# Fitting a nanobody to the strands and loops of a Bacteroides propeller protein

An exposed β-strand poses a double problem: its backbone needs hydrogen-bond partners, while its greasy side chains need cover. This site, on a two-component regulator propeller domain-containing protein from Bacteroides, combined such strands with loops bearing acidic residues. All structures and binding effects here came from calculation rather than experiment.

Target sequence: MNYYSITTFEGLPSNTVSAIKKDASGFIWFGTKVGLCRFDGCEVKTYPLLSEDDIWSIEELDNDTLLLGTVSGLKYFSRKANSTVKLDIPSTIVKSIRKTAESQFLVGTEAGLYLVVP

Starting nanobody: QVQLVESVGGLVQPGDSLRLSCAASGPRFSLNSMAWFRQVPGKEREFVSHITSSGSTKYADSVEGRFTISRDSAKRTVYLQMNTLAPEDTAAYYCAAVGAIPLGAEEPRFWASWGQGTLVTVSS

Structure prediction before any mutation:
Amino acid sequence: MNYYSITTFEGLPSNTVSAIKKDASGFIWFGTKVGLCRFDGCEVKTYPLLSEDDIWSIEELDNDTLLLGTVSGLKYFSRKANSTVKLDIPSTIVKSIRKTAESQFLVGTEAGLYLVVP
Amino acid sequence: QVQLVESVGGLVQPGDSLRLSCAASGPRFSLNSMAWFRQVPGKEREFVSHITSSGSTKYADSVEGRFTISRDSAKRTVYLQMNTLAPEDTAAYYCAAVGAIPLGAEEPRFWASWGQGTLVTVSS
């Protein structure tokens, strides 16, 4: 059994990692205090667009879109377009995202619980 | 943020009906939930009704059976049909919207966007 360490030395934008999600293609996504990054087994790729976001939760919507729970709300992140759209909910910390059915997600926030149906 | 504009309210007699409308506009108009709240001066905003994009509805006990919420997805408009109005229905009525389905959320804090409010007065 092998253990791997991934820190700012290996390219993480912050050692404060609040979320980890493996996508369907096998990439591992990390939500950090200062943004999002992706690990392919060899390299860490950072996403400067999200460098101001403290990311607490990550869920995969489809082949292109990740749901990102941040300290200021929920964002849809397109991996192909490298762009975000913020969901219109009150500004609040989104602590967790759980897929409950095809295209349905429970979203836990400090303002309350929401069901998101994209 | 979605911008919400309520129709003109009015002064009516007990037993009358009135229909309120609220149109959504702005850079984003994808609305998963819309609601009506009302407020009597000196009191907190009170939940009246909400409707989701799938058409599911919920009503406060005090208005169930008398009020009907509906929406027109083509016009991005929500309506509140208020029948059998009584003096206790006198309030400022507010339209609200949010981009998700708030679970158990009769509280104003779950709603992201608000209209300016429209006064409905039922004479006593």
């Amino acid at each position: 059994m092998n253990y791997y360490s991934i820190t700012t030395f290996e390219g993480l934008p912050s050692n404060t990692v609040s979320a980890i999600k493996k996508d369907a293609s096998g990439f591992i996504w990390f939500g950090t205090k200062v943004g999002l990054c992706r690990f392919d087994g060899c390299e860490v790729k950072t996403y400067p667009l999200l460098s101001e976001d403290d990311i607490w939760s990550i869920e995969e919507l489809d082949n292109d879109t990740l749901l990102l729970g941040t300290v200021s709300g929920l964002k849809y992140f397109s991996r192909k377009a490298n762009s975000t759209v913020k969901l219109d909910i009150p500004s609040t910390i989104v602590k967790s995202i759980r897929k409950t059915a095809e295209s349905q997600f429970l979203v836990g926030t400090e303002a309350g619980l929401y069901l998101v149906v994209p | 943020q979605v911008q919400l504009v309520e129709s003109v309210g009015g002064l009516v007699q007990p037993g009358d009906s009135l229909r309120l409308s609220c149109a959504a506009s702005g850079p984003r108009f994808s609305l998963n939930s819309m609601a009506w709240f009302r407020q009597v001066p000196g009191k907190e905003r009170e939940f009246v009704s909400h409707i989701t994009s799938s058409g599911s509805t919920k009503y406060a006990d005090s208005v169930e059976g008398r009020f009907t919420i509906s929406r027109d997805s083509a016009k991005r408009t929500v309506y509140l049909q208020m029948n059998t109005l009584a003096p206790e229905d006198t309030a400022a009525y507010y339209c609200a919207a949010v981009g998700a389905i708030p679970l158990g959320a009769e509280e104003p804090r779950f709603w992201a966007s608000w209209g300016q409010g429209t006064l409905v007065t039922v004479s006593s």

Numbering is sequential along each chain, not by an antibody scheme. Every replacement was in the nanobody, and each mutant was compared with its parent, the best design up to that point.

## 1. L103F, F110T, A112I

In CDR3, L103 packed against target L113 and paired with its backbone, F110 covered target A111, G112 and Y114, and A112 rested on target D88, I89 and P90. Computed binding was essentially unchanged, and the parent stayed. F103 additionally reached target L106, Y114 and L115, but T110 kept only a backbone hydrogen bond to Y114, and I112 lost P90. Gains and losses may have cancelled.

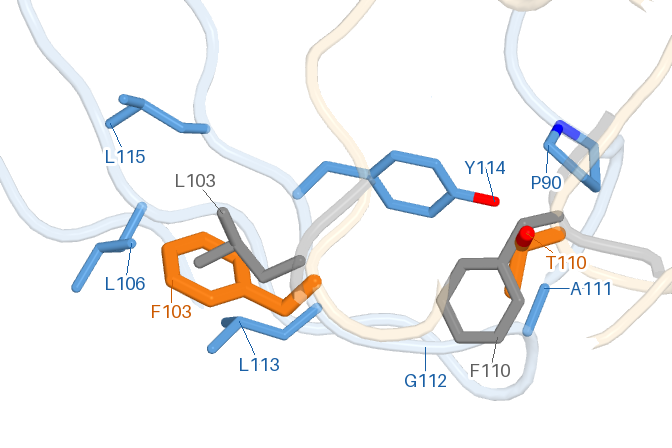
L103F and F110T near target L106, L113, Y114 and L115, with old side chains gray, new ones orange and target residues blue. Dashes in these pictures mark polar contacts in a single prediction; a bond that most other predictions lack is treated as absent in the text.

## 2. G99Q

G99 in CDR3 made a backbone-to-backbone hydrogen bond with target D88. The mutant was expected to be a stronger binder and became the parent. Glutamine kept that bond, packed on target L87 and D88, and bonded to the D88 backbone through its side chain. Elsewhere, nanobody V2 met target D88 and V98 met target Y114. The long, polar side chain probably reinforced a pairing that glycine held by backbone alone.

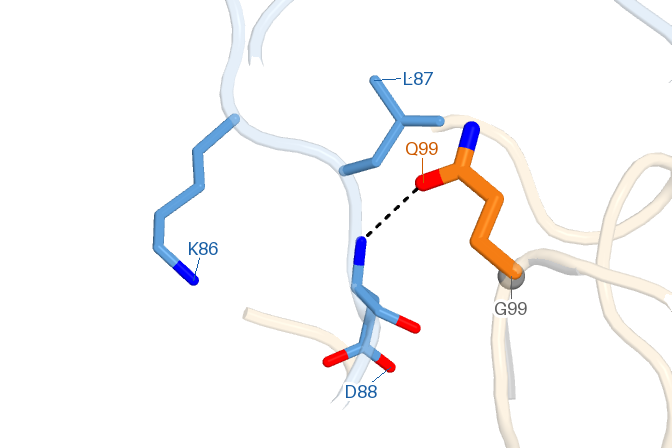
G99Q beside target K86, L87 and D88.

## 3. P102A, R109P, A112R

P102 lay against target Y114, R109 hydrogen-bonded to the backbone of target A111, and A112 sat on the target's D88–P90 loop. Computed binding fell sharply, and the mutant was dropped. No reliable binding geometry emerged. Losing the proline ring, losing arginine's bond or crowding the loop could each have been responsible.

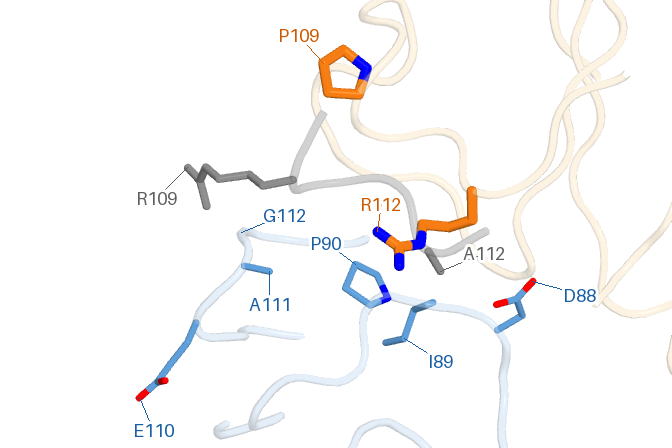
A112R and R109P near target D88–P90 and E110–G112.

## 4. R28G, L103F, A112G

R28 in CDR1 grazed target V85, while L103 held target L113 and A112 contacted target D88–P90. The mutant was expected to be a weaker binder and was set aside. G28 had no lasting contact and G112 only skimmed the loop, although F103 spread as widely as in mutant 1. That suggested the cost lay with the glycines, which offer less surface and more flexibility.

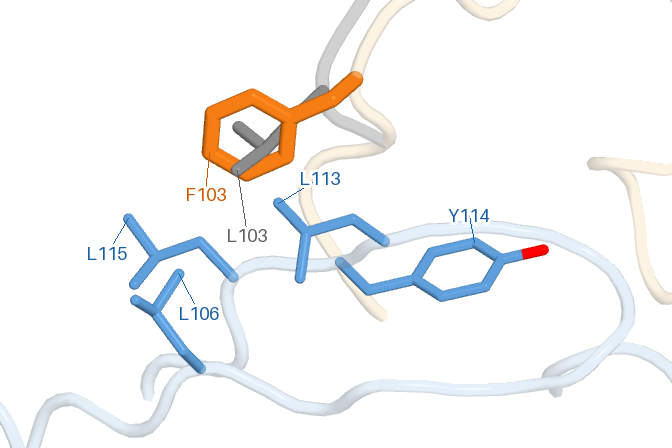
L103F among target L106, L113, Y114 and L115.

## 5. I101F, P102L

I101 packed on target L115 and paired with its backbone, and P102 touched target Y114. Computed binding dropped steeply, so the parent was kept. The mutant could not be placed with confidence. Both replacements were hydrophobic but larger, suggesting that this stretch depended on shape as well as greasiness.

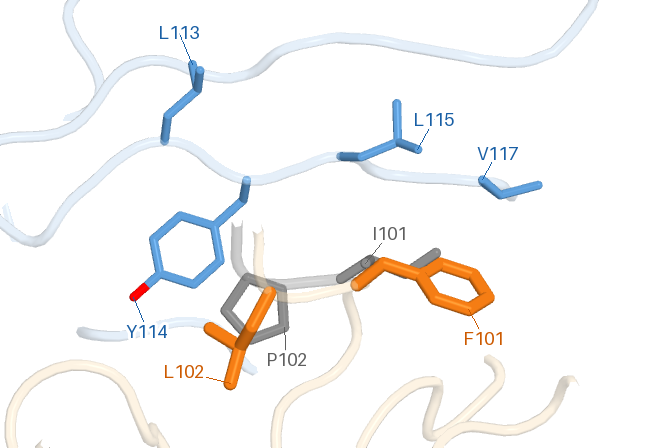
I101F and P102L along target L113–L115 and V117.

## 6. Q99V

Q99 packed on target L87 and D88 and hydrogen-bonded to the D88 backbone. With valine, the design was expected to be a much weaker binder and was rejected. It had no dependable pose. Since glycine had been workable, losing the amide seemed an incomplete explanation; valine's branching near the backbone may have obstructed the pairing.

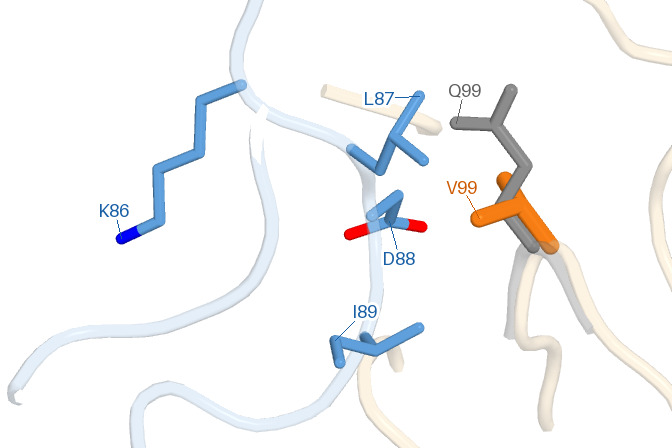
Q99V next to target K86–I89.

## 7. N32H, S33T, W111Y

N32 and S33 in CDR1 had no persistent target contact, and W111 in CDR3 only brushed target P90. Computed binding went up, and all three replacements were carried forward. H32 packed on target D88 and hydrogen-bonded to it, while T33 made no lasting contact and Y111 still brushed P90. Nanobody Q1 also met D88, V2 traded packing for a backbone bond to it, and L103 gained target L115. Better engagement of the aspartate was the likeliest reason.

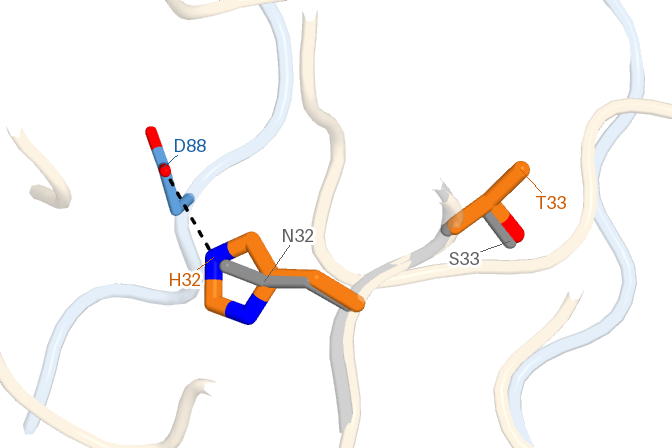
N32H and S33T near target D88.

## 8. A100V, A112N

A100 lay against target Y114, and A112 against target D88–P90. Computed binding went down substantially, and neither replacement was kept. V100 added packing on target I89 and V116, and N112 added hydrogen bonds to target D88 and the I89 backbone. However, nanobody V98 lost its packing on Y114, and F110 its backbone bond to it. The extra bulk may have displaced these neighbours, outweighing the new contacts.

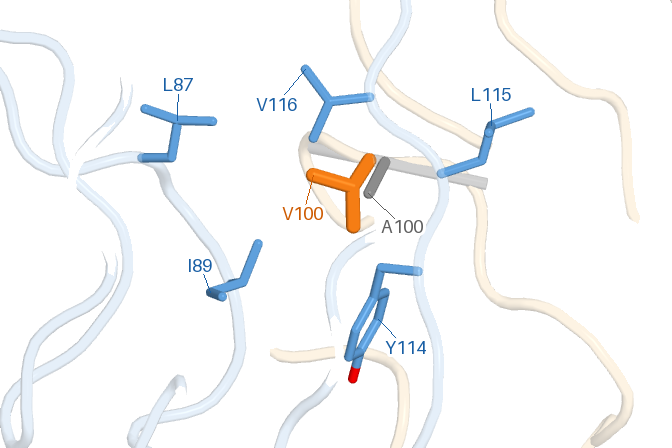
A100V among target L87, I89 and Y114–V116.

## 9. L103Q, R109Y, F110P

L103 covered target L113–L115, R109 bonded to the target's A111 backbone, and F110 packed on target G112 and Y114, with a backbone bond to the latter. The mutant was expected to be a far weaker binder and was discarded. Its placement was uncertain. Glutamine brought polarity to a greasy patch, tyrosine removed arginine's donor group, and proline lacks a backbone NH; any of these might have hurt.

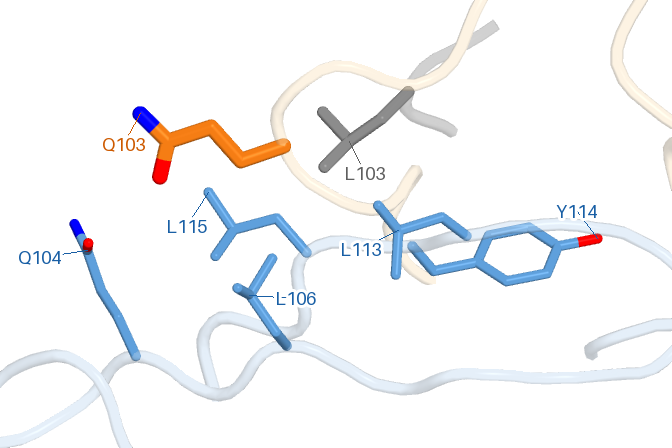
L103Q overlaid on the parent's pose, near target Q104, L106 and L113–L115.

## 10. Q99R, I101R

Q99 and I101 paired with the backbones of target D88 and L115, respectively, and packed against those residues. Computed binding plunged, leaving the parent in place. No convincing complex formed in the model. Arginine might seem suited to D88, but the two long, charged side chains probably fitted poorly beside target L87 and L115.

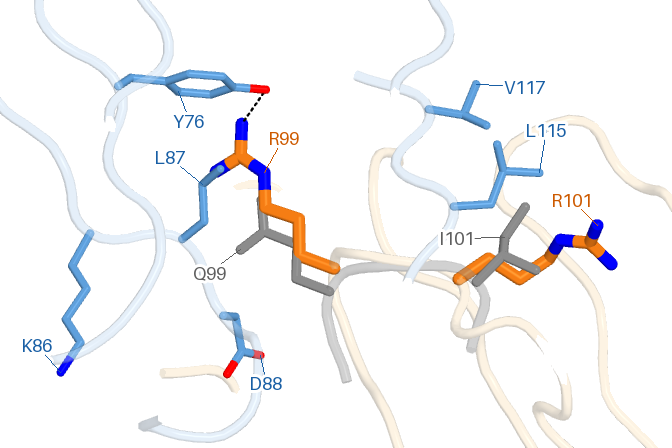
Q99R and I101R near target L87, D88, L115 and V117.

## 11. A100E

The methyl group of A100 packed on target Y114. This replacement alone made for a much weaker expected binder, which was not retained. No trustworthy pose was found. Glutamate probably forced both bulk and charge into the hydrophobic space bordered by target I89, Y114 and V116.

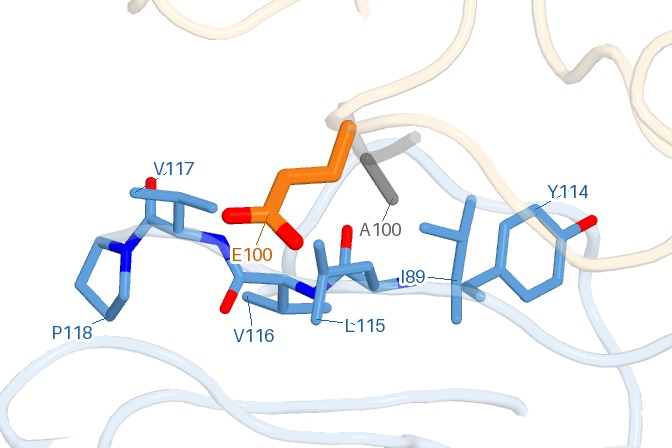
A100E overlaid on the parent's pose, near target I89 and Y114–P118.

## 12. R28T, I101L, A112W

R28 lightly touched target V85 and K86, I101 held target L115, and A112 lay on target D88–P90. Computed binding fell a long way, and the parent stood. The model gave no settled arrangement. Tryptophan in alanine's place was a plausible source of crowding, but the conservative I101L was never tested alone and could not be cleared.

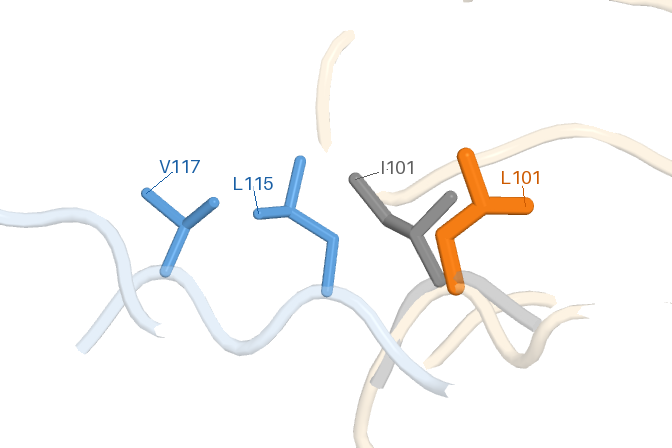
I101L overlaid on the parent's pose, beside target L115 and V117.

## 13. H32N

H32 packed on target D88 and hydrogen-bonded to it. Restoring asparagine sent computed binding down, so histidine stayed. N32 made no lasting contact, nanobody Q1 left D88, and V2 reverted from backbone bonding to packing. This isolated a contribution from histidine in mutant 7, probably because its ring reached the aspartate where the shorter amide did not.

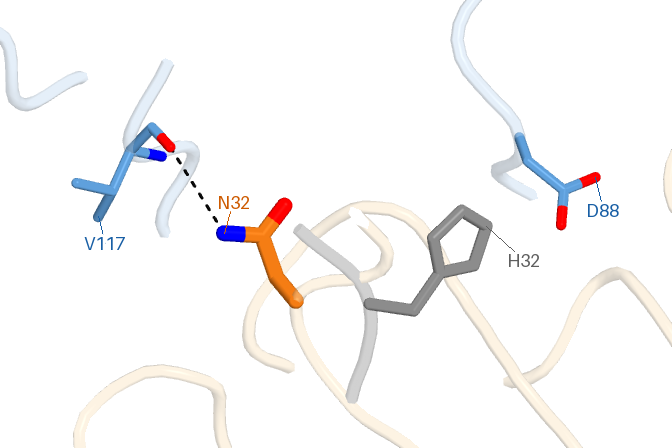
H32N with target D88 and V117.

## 14. P102L

P102 packed against target Y114. The leucine mutant was expected to be a markedly weaker binder and was abandoned. L102 still touched Y114, so the contacts did not explain the loss. Proline may have held CDR3 in shape for the backbone bonds on either side, and its removal could also have accounted for mutants 3 and 5.

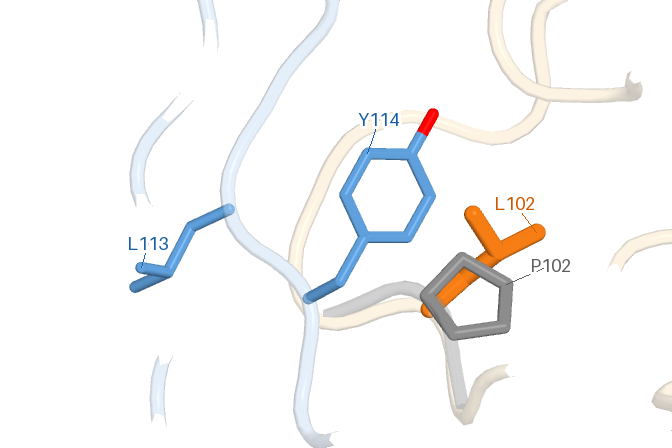
P102L beside target L113 and Y114.

## 15. L103I, Y111L

L103 paired with the backbone of target L113 and packed along L113–L115, while Y111 just grazed target P90. Computed binding dropped heavily, and the parent was retained. No pose could be trusted. Isoleucine's branching may have disturbed the pairing, or the aromatic ring at nanobody position 111 may have supported CDR3 itself.

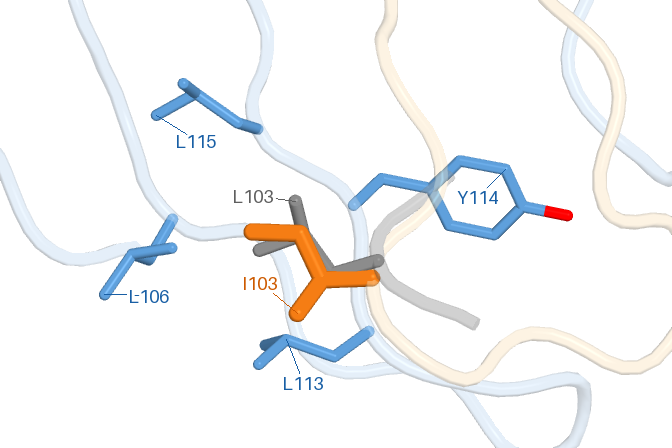
L103I near target L106 and L113–L115.

## 16. A105P, F110T

A105 in CDR3 had no stable target contact, while F110 packed on target G112 and Y114 and bonded to Y114 through its backbone. The mutant was expected to be a stronger binder, and both replacements were kept. T110 preserved the bond and packing with Y114, P105 made no lasting contact, and nanobody L103 lost target Y114 and L115. These contacts did not account for the gain. Proline may have stiffened the loop, but neither replacement was tested alone.

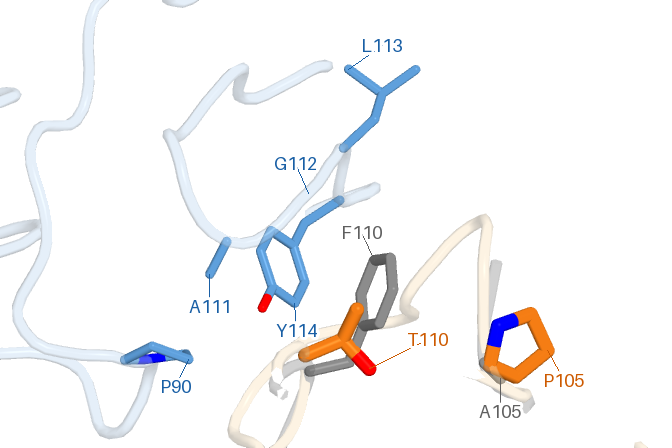
F110T and A105P near target P90 and A111–Y114.

## What the predictions favored

The best design was mutant 16, carrying N32H, S33T, G99Q, A105P, F110T and W111Y. It had a confidently modelled interface and was expected to be a far stronger binder than the starting nanobody.

Final nanobody: QVQLVESVGGLVQPGDSLRLSCAASGPRFSLHTMAWFRQVPGKEREFVSHITSSGSTKYADSVEGRFTISRDSAKRTVYLQMNTLAPEDTAAYYCAAVQAIPLGPEEPRTYASWGQGTLVTVSS

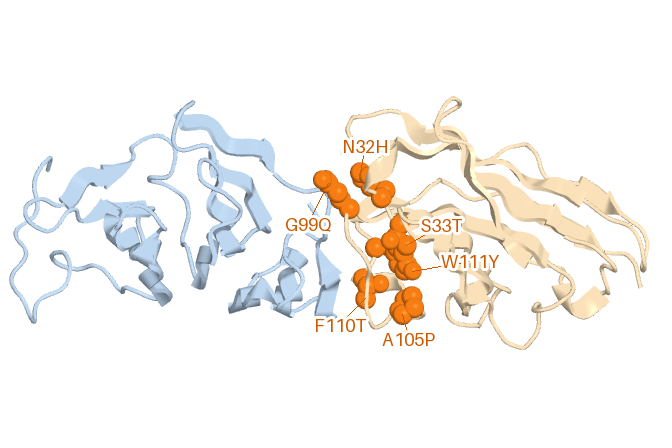
The final complex, with the target pale blue, the nanobody pale orange and side chains that differ from the start as orange spheres.

The predictions favored a CDR3 whose backbone paired with target D88, L115 and L113 through nanobody positions 99, 101 and 103. Around D88, they favored polar side chains with reach: glutamine at 99 and histidine at 32. Against target Y114, they favored a small alanine at 100 and proline at 102, each supported by a single replacement.

The best design also kept hydrophobic V98, I101 and L103 on the target's greasy side chains, R109 bonded to the backbone of target E110 and A111, and a compact A112 on target D88–P90, although none of these was varied alone. Position 110 did not need an aromatic ring, since threonine kept the backbone bond to target Y114.

The clearest things to avoid were valine at 99, glutamate at 100 and leucine at 102. Mutants that added bulk or charge along this stretch of CDR3 fared badly apart from G99Q, and extra contacts alone were no guarantee of better computed binding.